The target is a CUB domain-containing protein from Ixodidae.

Target sequence: MEFITTPRFPDDYPPNTDCVWIIEPDVWGTQVKLNFSSFSLEDNCSVDWLDVKSGSNGLAPSVNHYCGQRNPSTLIGTAFMLIFHSDSVGSAKGFNISISAVGLGE

Starting antibody Fv, with heavy (HC) and light (LC) chains each numbered sequentially: VH: QVQLQQSAAELARPGASVKMSCKASGYTFTDYFMHWIKQRPGQGLEWIGYIDTDNGNTEYNQKFRDKTTLTADKSSSTAYMQLSSLTSEDSAVYYCARTSSIFVSLDYWGQGTLVTVSA VL: QAVVTQESALTTSPGETVTLTCRSSTGAVTTGHDVNWVQEKPDHLFTGLIGGTSRRIPGVPARFSGSLIGDKAALTITGAQTEDEAIYFCALWHNGQFVFGGGTKLTVL

In silico complex, binder last:
């Protein structure tokens, strides 16, 4: 069981921060599941956001763009790239995402 | 210093093919995707496609799929674009430009290759 | 097909703040469109300024910033300089391809 959080979570995330995570299963033929156990970003979506792409590189299709206080739905896929951005203004608690494998051997 | 050096201008006849090059230097070639963009004189920009320089996979704008072939040679850090069955509509300046494998940023561009198609 | 629309021309003066906008025919521009801003100077000198909506490319002057304003992407030049006279293109990464706007000719008098 792995987790991804904003820096300082559960304290407010720092300003002017960019984070990138690439999430791939260790075993070929399995999928990964992202569960958003906590999600709170600044309400202005143009300044603080989390983008999720379905794939392992920047040209992968964007699944969704998240901001504000509404928890995202659980995501399942073969790979994800997550990109978090914060500007110099505003902050919030950030997010905690649990990562688990979902595969045919289960 | 990052540099994308493109091959010299081409003068071609209708029905011919041309192959132009984009030689990269100053960075790790296989860490970046290479994009190709068309500009007709005095006009805007039209995206042609890209190649993943590490594995050779390509994606094309549907409009150019039957016109264009993108390739790359890791050993020379060079990307290539071939245009086939040339018409006057293909007369343009063609640019290569890169994006990293993480961020979608067209940060460095080549100087352009002018293609002129005339009878 | 998406059509990306920019102002055809804007005029500003040295020291002024100017904002260029970029709109999509398919709806609101979001951070998922990975908006790029690119500068064209004579002769065919293209330089990337902004990628990923707001990420300034290294080496680009701090007076250039990218953002979303309402449903549009925006490039703001804070304290324009005469050397900023150029054509500015936005590009959206949309449905597996870049779609370029028509470009904005910025004049700095």
């Amino acid at each position: 069981m792995e987790f991804i959080t904003t820096p300082r979570f559960p304290d407010d995330y720092p300003p002017n921060t960019d984070c990138v995570w690439i999430i791939e299963p260790d075993v070929w033929g399995t999928q990964v599941k992202l569960n958003f156990s906590s999600f709170s970003l600044e309400d202005n979506c143009s300044v603080d956001w989390l983008d999720v792409k379905s794939g392992s590189n920047g040209l992968a299709p964007s699944v969704n763009h998240y901001c504000g206080q509404r928890n995202p739905s659980t995501l399942i896929g073969t790979a994800f790239m997550l990109i978090f951005h914060s500007d110099s203004v505003g902050s919030a608690k950030g997010f905690n995402i649990s990562i688990s494998a979902v595969g045919l051997g289960e | 210093q990052v540099q994308l050096q493109q091959s010299a201008a081409e003068l071609a006849r209708p029905g011919a093919s041309v192959k132009m090059s984009c030689k990269a230097s100053g960075y790790t070639f296989t860490d970046y995707f290479m994009h190709w963009i068309k500009q007709r004189p005095g006009q805007g920009l039209e995206w042609i496609g890209y190649i993943d320089t590490d594995n050779g996979n390509t994606e094309y704008n549907q409009k150019f799929r039957d016109k264009t072939t993108l390739t790359a040679d890791k050993s020379s850090s060079t990307a290539y674009m071939q245009l086939s069955s040339l018409t006057s509509e293909d007369s343009a300046v063609y640019y290569c430009a890169r994006t990293s494998s993480i961020f979608v940023s067209l940060d460095y561009w080549g100087q352009g290759t002018l293609v002129t198609v005339s009878a | 097909q998406a059509v990306v629309t920019q102002e055809s021309a804007l005029t500003t003066s040295p020291g002024e703040t100017v904002t260029l906008t970029c709109r999509s025919s398919t709806g609101a521009v979001t951070t998922g469109h990975d908006v790029n801003w690119v500068q064209e100077k004579p002769d065919h000198l293209f330089t990337g300024l902004i990628g990923g909506t707001s990420r300034r490319i290294p080496g680009v002057p701090a007076r250039f910033s990218g953002s979303l304003i309402g449903d549009k992407a925006a490039l703001t030049i804070t304290g324009a300089q005469t050397e900023d006279e150029a054509i500015y293109f936005c590009a959206l990464w949309h449905n597996g391809q870049f779609v370029f706007g028509g470009g904005t000719k910025l004049t700095v008098l």

All structures and outcomes here are computed predictions, judged at the binding interface, rather than measurements.

## Design 1

What do HC F103Y and LC T31F do together? Predicted binding is greatly improved, and this becomes the working design. LC residue 31 trades target W49 for C45 and H65, while HC residue 103 moves from target V20 to I83, which HC I102 now also touches. The new ring packing probably helps, though neither mutation is tested alone.

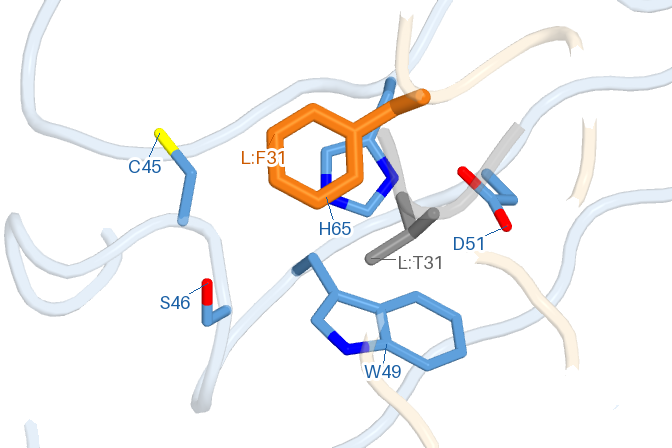
LC T31F near target C45, W49 and H65, with the old side chain gray, the new one orange and the target blue. Dashes in these pictures mark polar contacts in a single prediction; only those that persist from model to model count as bonds in the text.

## Design 2

How does LC W93V fare? It is expected to hurt, and is dropped. Tryptophan packs against target L59 and hydrogen-bonds to its backbone. Valine only grazes L59, and its side chain has no hydrogen-bond donor.

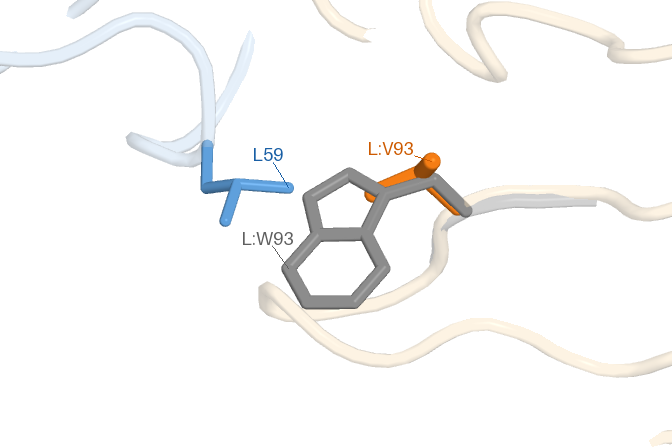
LC W93V beside target L59.

## Design 3

What happens with LC F31N? The predicted loss is large, so F31 stays. Asparagine touches target H65 and hydrogen-bonds to W49 but leaves C45, while HC I102 and Y103 lose target I83. The new bond apparently cannot replace the ring's packing.

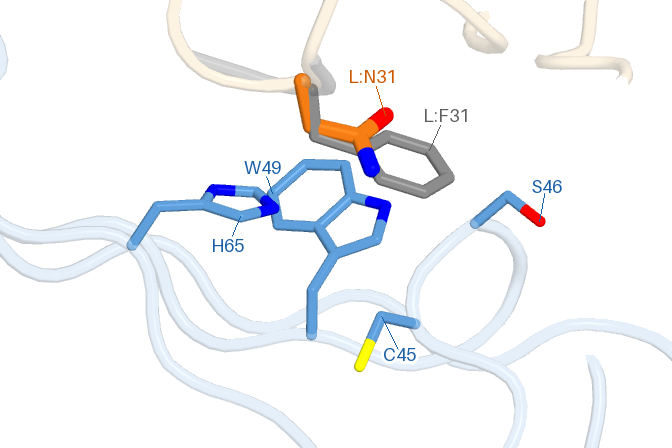
LC F31N near target C45, W49 and H65, with the old binder laid onto the new pose.

## Design 4

And HC I102L with LC S54Y? The pair is predicted to destabilize the complex severely and is discarded. HC residue 102 exchanges target V20 and I83 for M81. LC Y54 still touches target S46 but loses serine's hydrogen bond to its backbone, and LC F31 leaves target C45. Either mutation could be responsible.

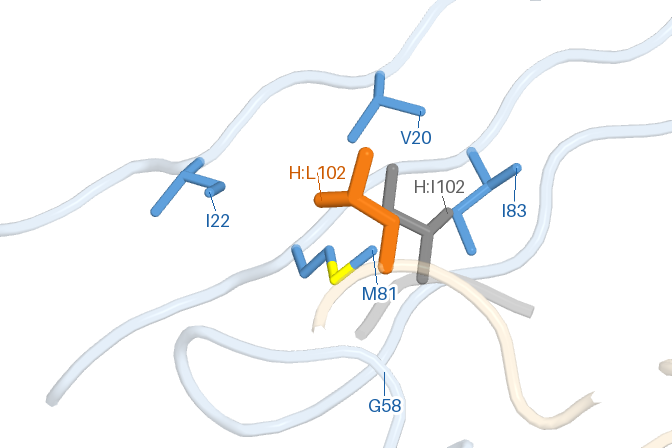
HC I102L near target V20, M81 and I83.

## Design 5

What comes of HC F33S/V104L with LC F31S/S54E? Predicted binding is sharply reduced, and none is kept. No reliable complex emerges, so new contacts cannot be read. The replaced residues touched target N57, L59, C45, H65 and S46, and removing two aromatic rings may be especially costly.

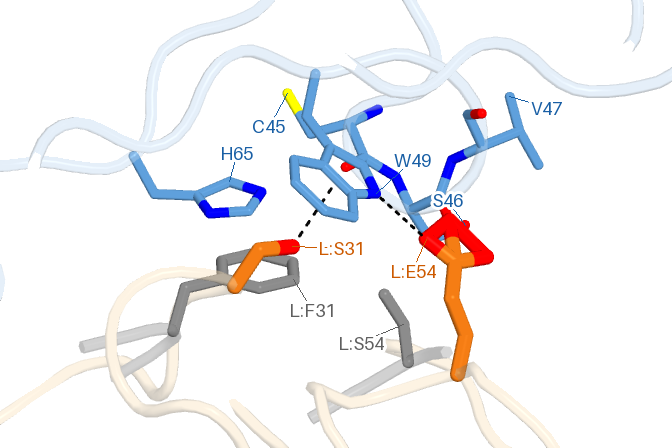
LC F31S/S54E near target C45, S46 and H65.

## Design 6

How about HC F33L/Y103M with LC D34F/S54D? These are expected to hurt badly, and the working design stands. The binder's placement is again uncertain. Among other changes, LC D34F removes a salt bridge to target K53, along with a close like charge to D51, but its own effect cannot be separated.

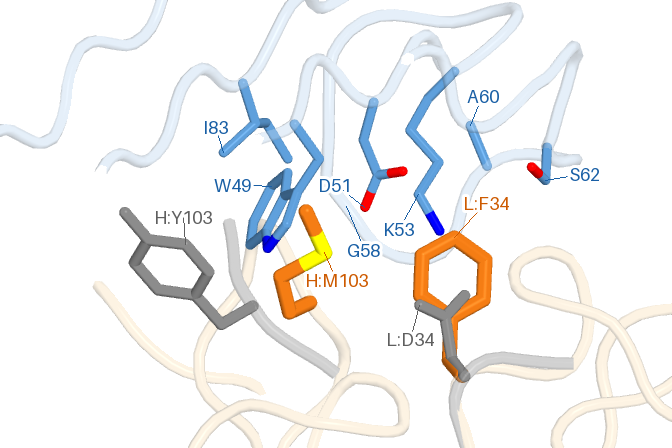
LC D34F and HC Y103M near target D51, K53 and I83, laid onto the earlier design's pose.

## Design 7

What does HC F33L do alone? It gives a large predicted loss and is rejected. Phenylalanine lies against target N57 and L59, whereas leucine yields no dependable pose. A flat ring seems to matter beyond hydrophobicity, and its removal could be enough to explain designs 5 and 6.

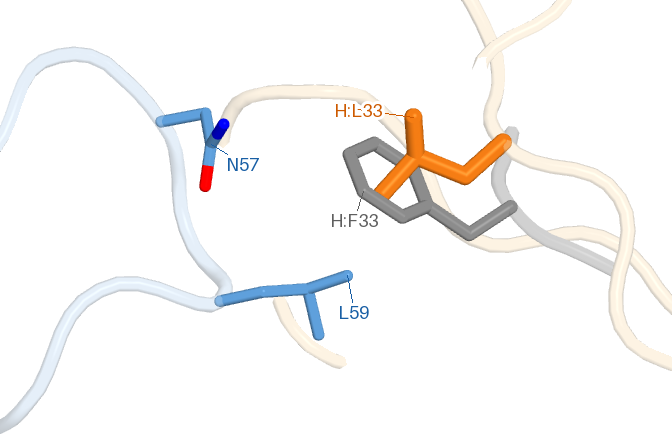
HC F33L beside target N57 and L59.

## Design 8

What is the effect of LC G32M? It is predicted to stabilize the complex and joins the working design. Glycine hardly reaches target S62, while methionine packs on both S62 and N64. Its long, flexible side chain probably covers surface that was left unused.

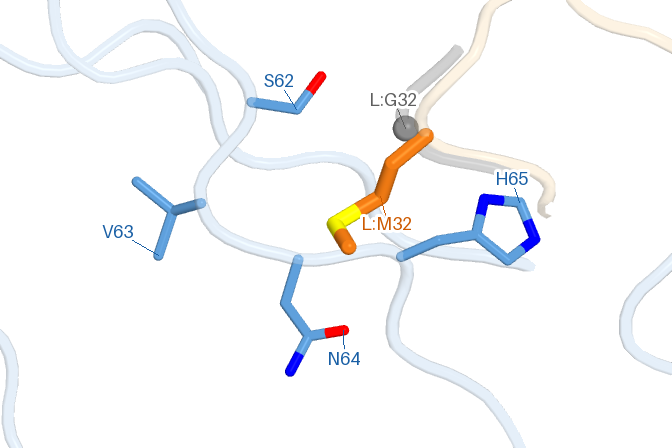
LC G32M near target S62 and N64.

## Design 9

How does LC F31S do by itself? Predicted binding is reduced, so it is set aside. The ring's packing on target C45, S46 and H65 gives way to contact with W49 and hydrogen bonds to D51 and H65. HC I102 and Y103 also lose target I83. As with asparagine, polar bonds appear a poor exchange.

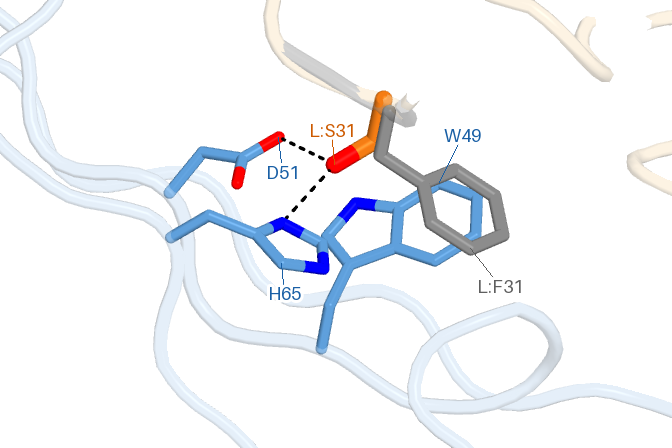
LC F31S near target W49, D51 and H65, with the old binder laid onto the new pose.

## Design 10

What about HC N57K with LC F31Y/M32S/R55Y? The result is a predicted loss, and nothing carries forward. LC Y31 preserves the ring's contacts, and neither HC residue 57 nor LC residue 55 steadily touches the target before or after. LC S32 replaces packing on target S62 and N64 with a hydrogen bond to S62, a plausible but unproven cause.

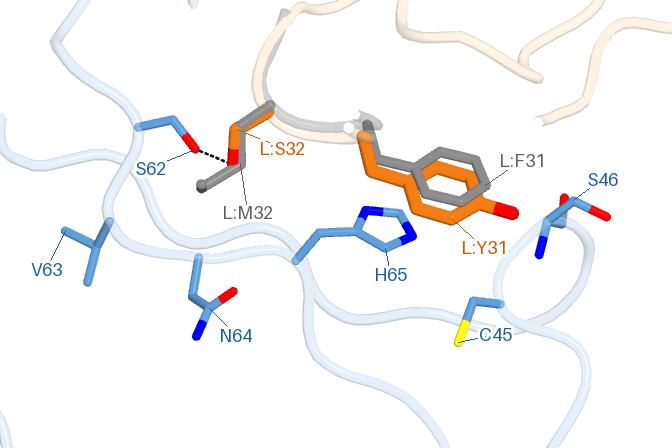
LC F31Y/M32S near target C45, S46, S62, N64 and H65.

## Design 11

Where does LC F31Q lead? Predicted binding falls steeply, and phenylalanine is retained. Glutamine keeps target H65 but loses C45 and S46, suggesting that length cannot substitute for a broad ring.

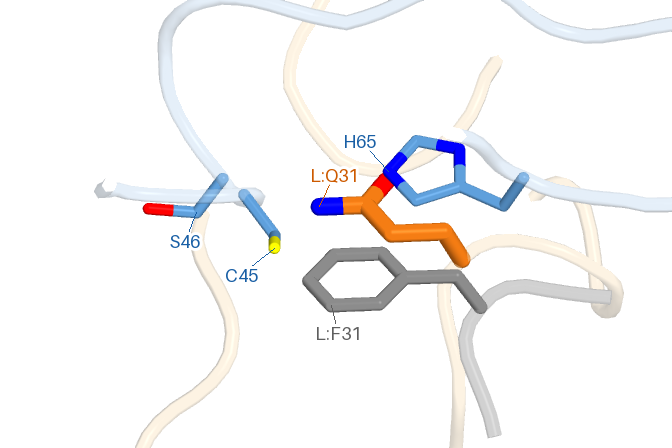
LC F31Q near target C45, S46 and H65.

## Design 12

What follows from LC G96L? It is expected to help and enters the working design. Glycine has no lasting target contact, whereas leucine packs on target P61. Proline's nonpolar ring is a natural partner for leucine, which likely explains the gain.

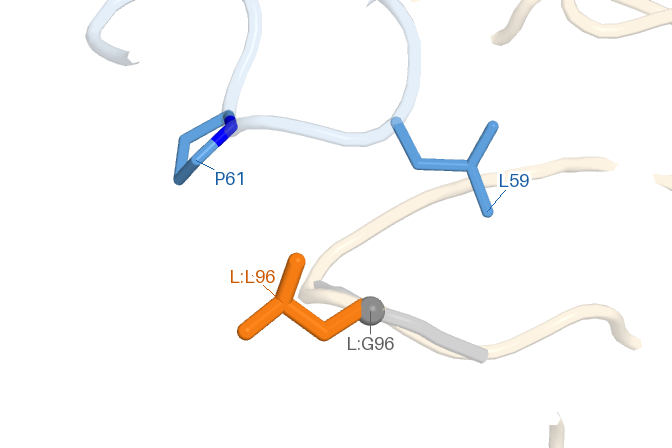
LC G96L near target L59 and P61.

## Design 13

How do HC S101L and LC F31S/M32S/Q97H fare? They are predicted to destabilize the complex greatly and are abandoned. No trustworthy pose is found. The set strips away the packing of LC F31 and M32 and alters HC S101, whose backbone bonds to target G58. LC Q97 had no steady contact. Only F31S has been shown unfavorable alone.

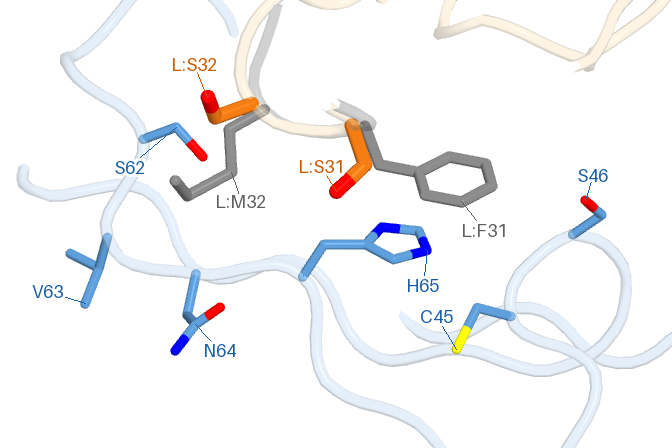
LC F31S/M32S near target C45, S62, N64 and H65, laid onto the earlier design's pose.

## Design 14

What do HC Y103F and LC F31K bring? A large predicted loss, so neither is adopted. HC residue 103 now only brushes target I83, and LC K31 keeps H65 without C45 or S46. The lysine resembles the unfavorable glutamine, though both mutations may contribute.

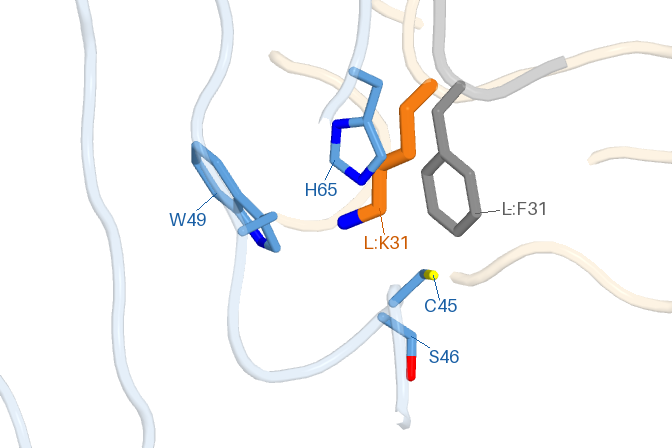
LC F31K near target C45, S46 and H65.

## Design 15

What happens with HC N57E/S101P/S105E and LC S54T? Predicted binding is improved, and all four join the working design. The contacts do not explain why. HC residues 57 and 105 still lack steady target contact, LC residue 54 still skims target S46, and HC P101 keeps the backbone hydrogen bond to target G58. Proline might stiffen the loop, but its effect is not isolated.

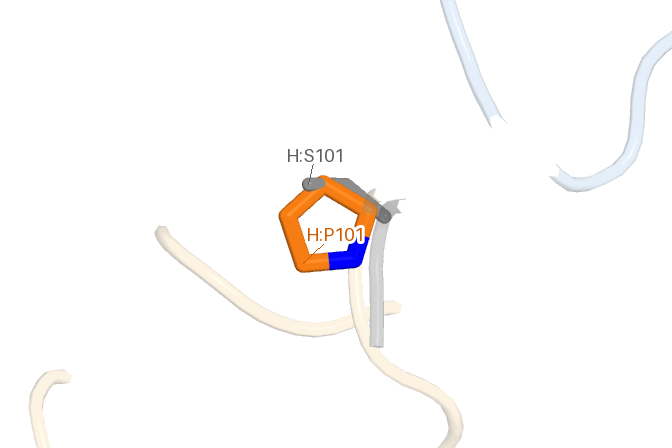
HC S101P, with no target residue close enough to be drawn.

## Design 16

What does HC Y50M/I102V change? Predicted binding is essentially unchanged, and the working design stays. Methionine packs on target L59 as tyrosine did, although HC H35 loses that contact. Valine keeps target V20 and I83 and adds M81, perhaps because it branches near the backbone like isoleucine and unlike leucine.

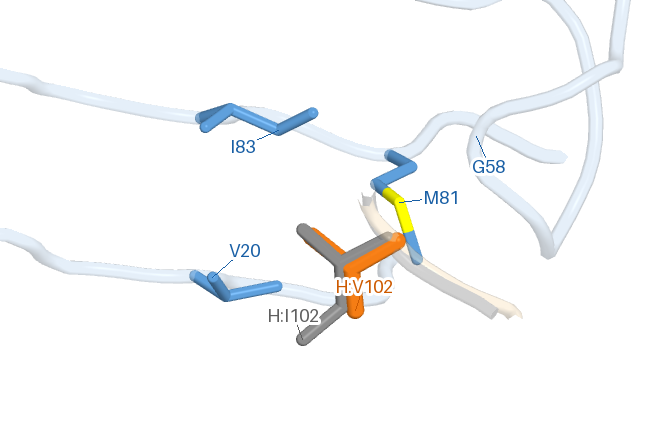
HC I102V near target V20, M81 and I83.

## What the predictions favor

Design 15 is the best overall, carrying HC N57E/S101P/F103Y/S105E and LC T31F/G32M/S54T/G96L. Its interface is modelled with confidence, and its predicted binding is greatly improved over the start.

Final sequence: VH: QVQLQQSAAELARPGASVKMSCKASGYTFTDYFMHWIKQRPGQGLEWIGYIDTDNGETEYNQKFRDKTTLTADKSSSTAYMQLSSLTSEDSAVYYCARTSPIYVELDYWGQGTLVTVSA VL: QAVVTQESALTTSPGETVTLTCRSSTGAVTFMHDVNWVQEKPDHLFTGLIGGTTRRIPGVPARFSGSLIGDKAALTITGAQTEDEAIYFCALWHNLQFVFGGGTKLTVL

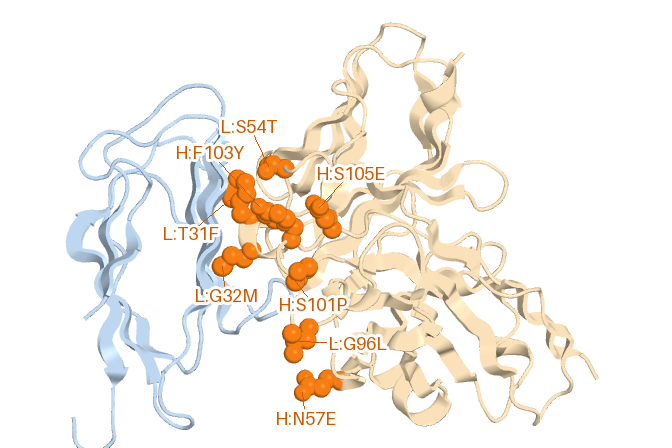
The final complex, with the target pale blue, the binder pale orange and side chains that differ from the start as orange spheres.

The predictions favor enclosing target L59 with HC F33, H35, Y50 and V104 and LC W93. HC 33 prefers its aromatic ring, and LC 93 a tryptophan that both packs and hydrogen-bonds, while HC 50 appears more tolerant. A ring at LC 31, with phenylalanine best supported, covers target C45, S46 and H65.

Around these anchors, the models favor methionine at LC 32 against target S62 and N64, leucine at LC 96 against target P61, and isoleucine or perhaps valine at HC 102 against target V20 and I83. The backbone bond from HC 101 to target G58 and the salt bridge from LC D34 to target K53 persist, though neither is tested alone.

The predictions argue against shrinking HC F33 or LC W93, and against replacing the LC 31 ring with a nonaromatic polar side chain, even one that adds hydrogen bonds.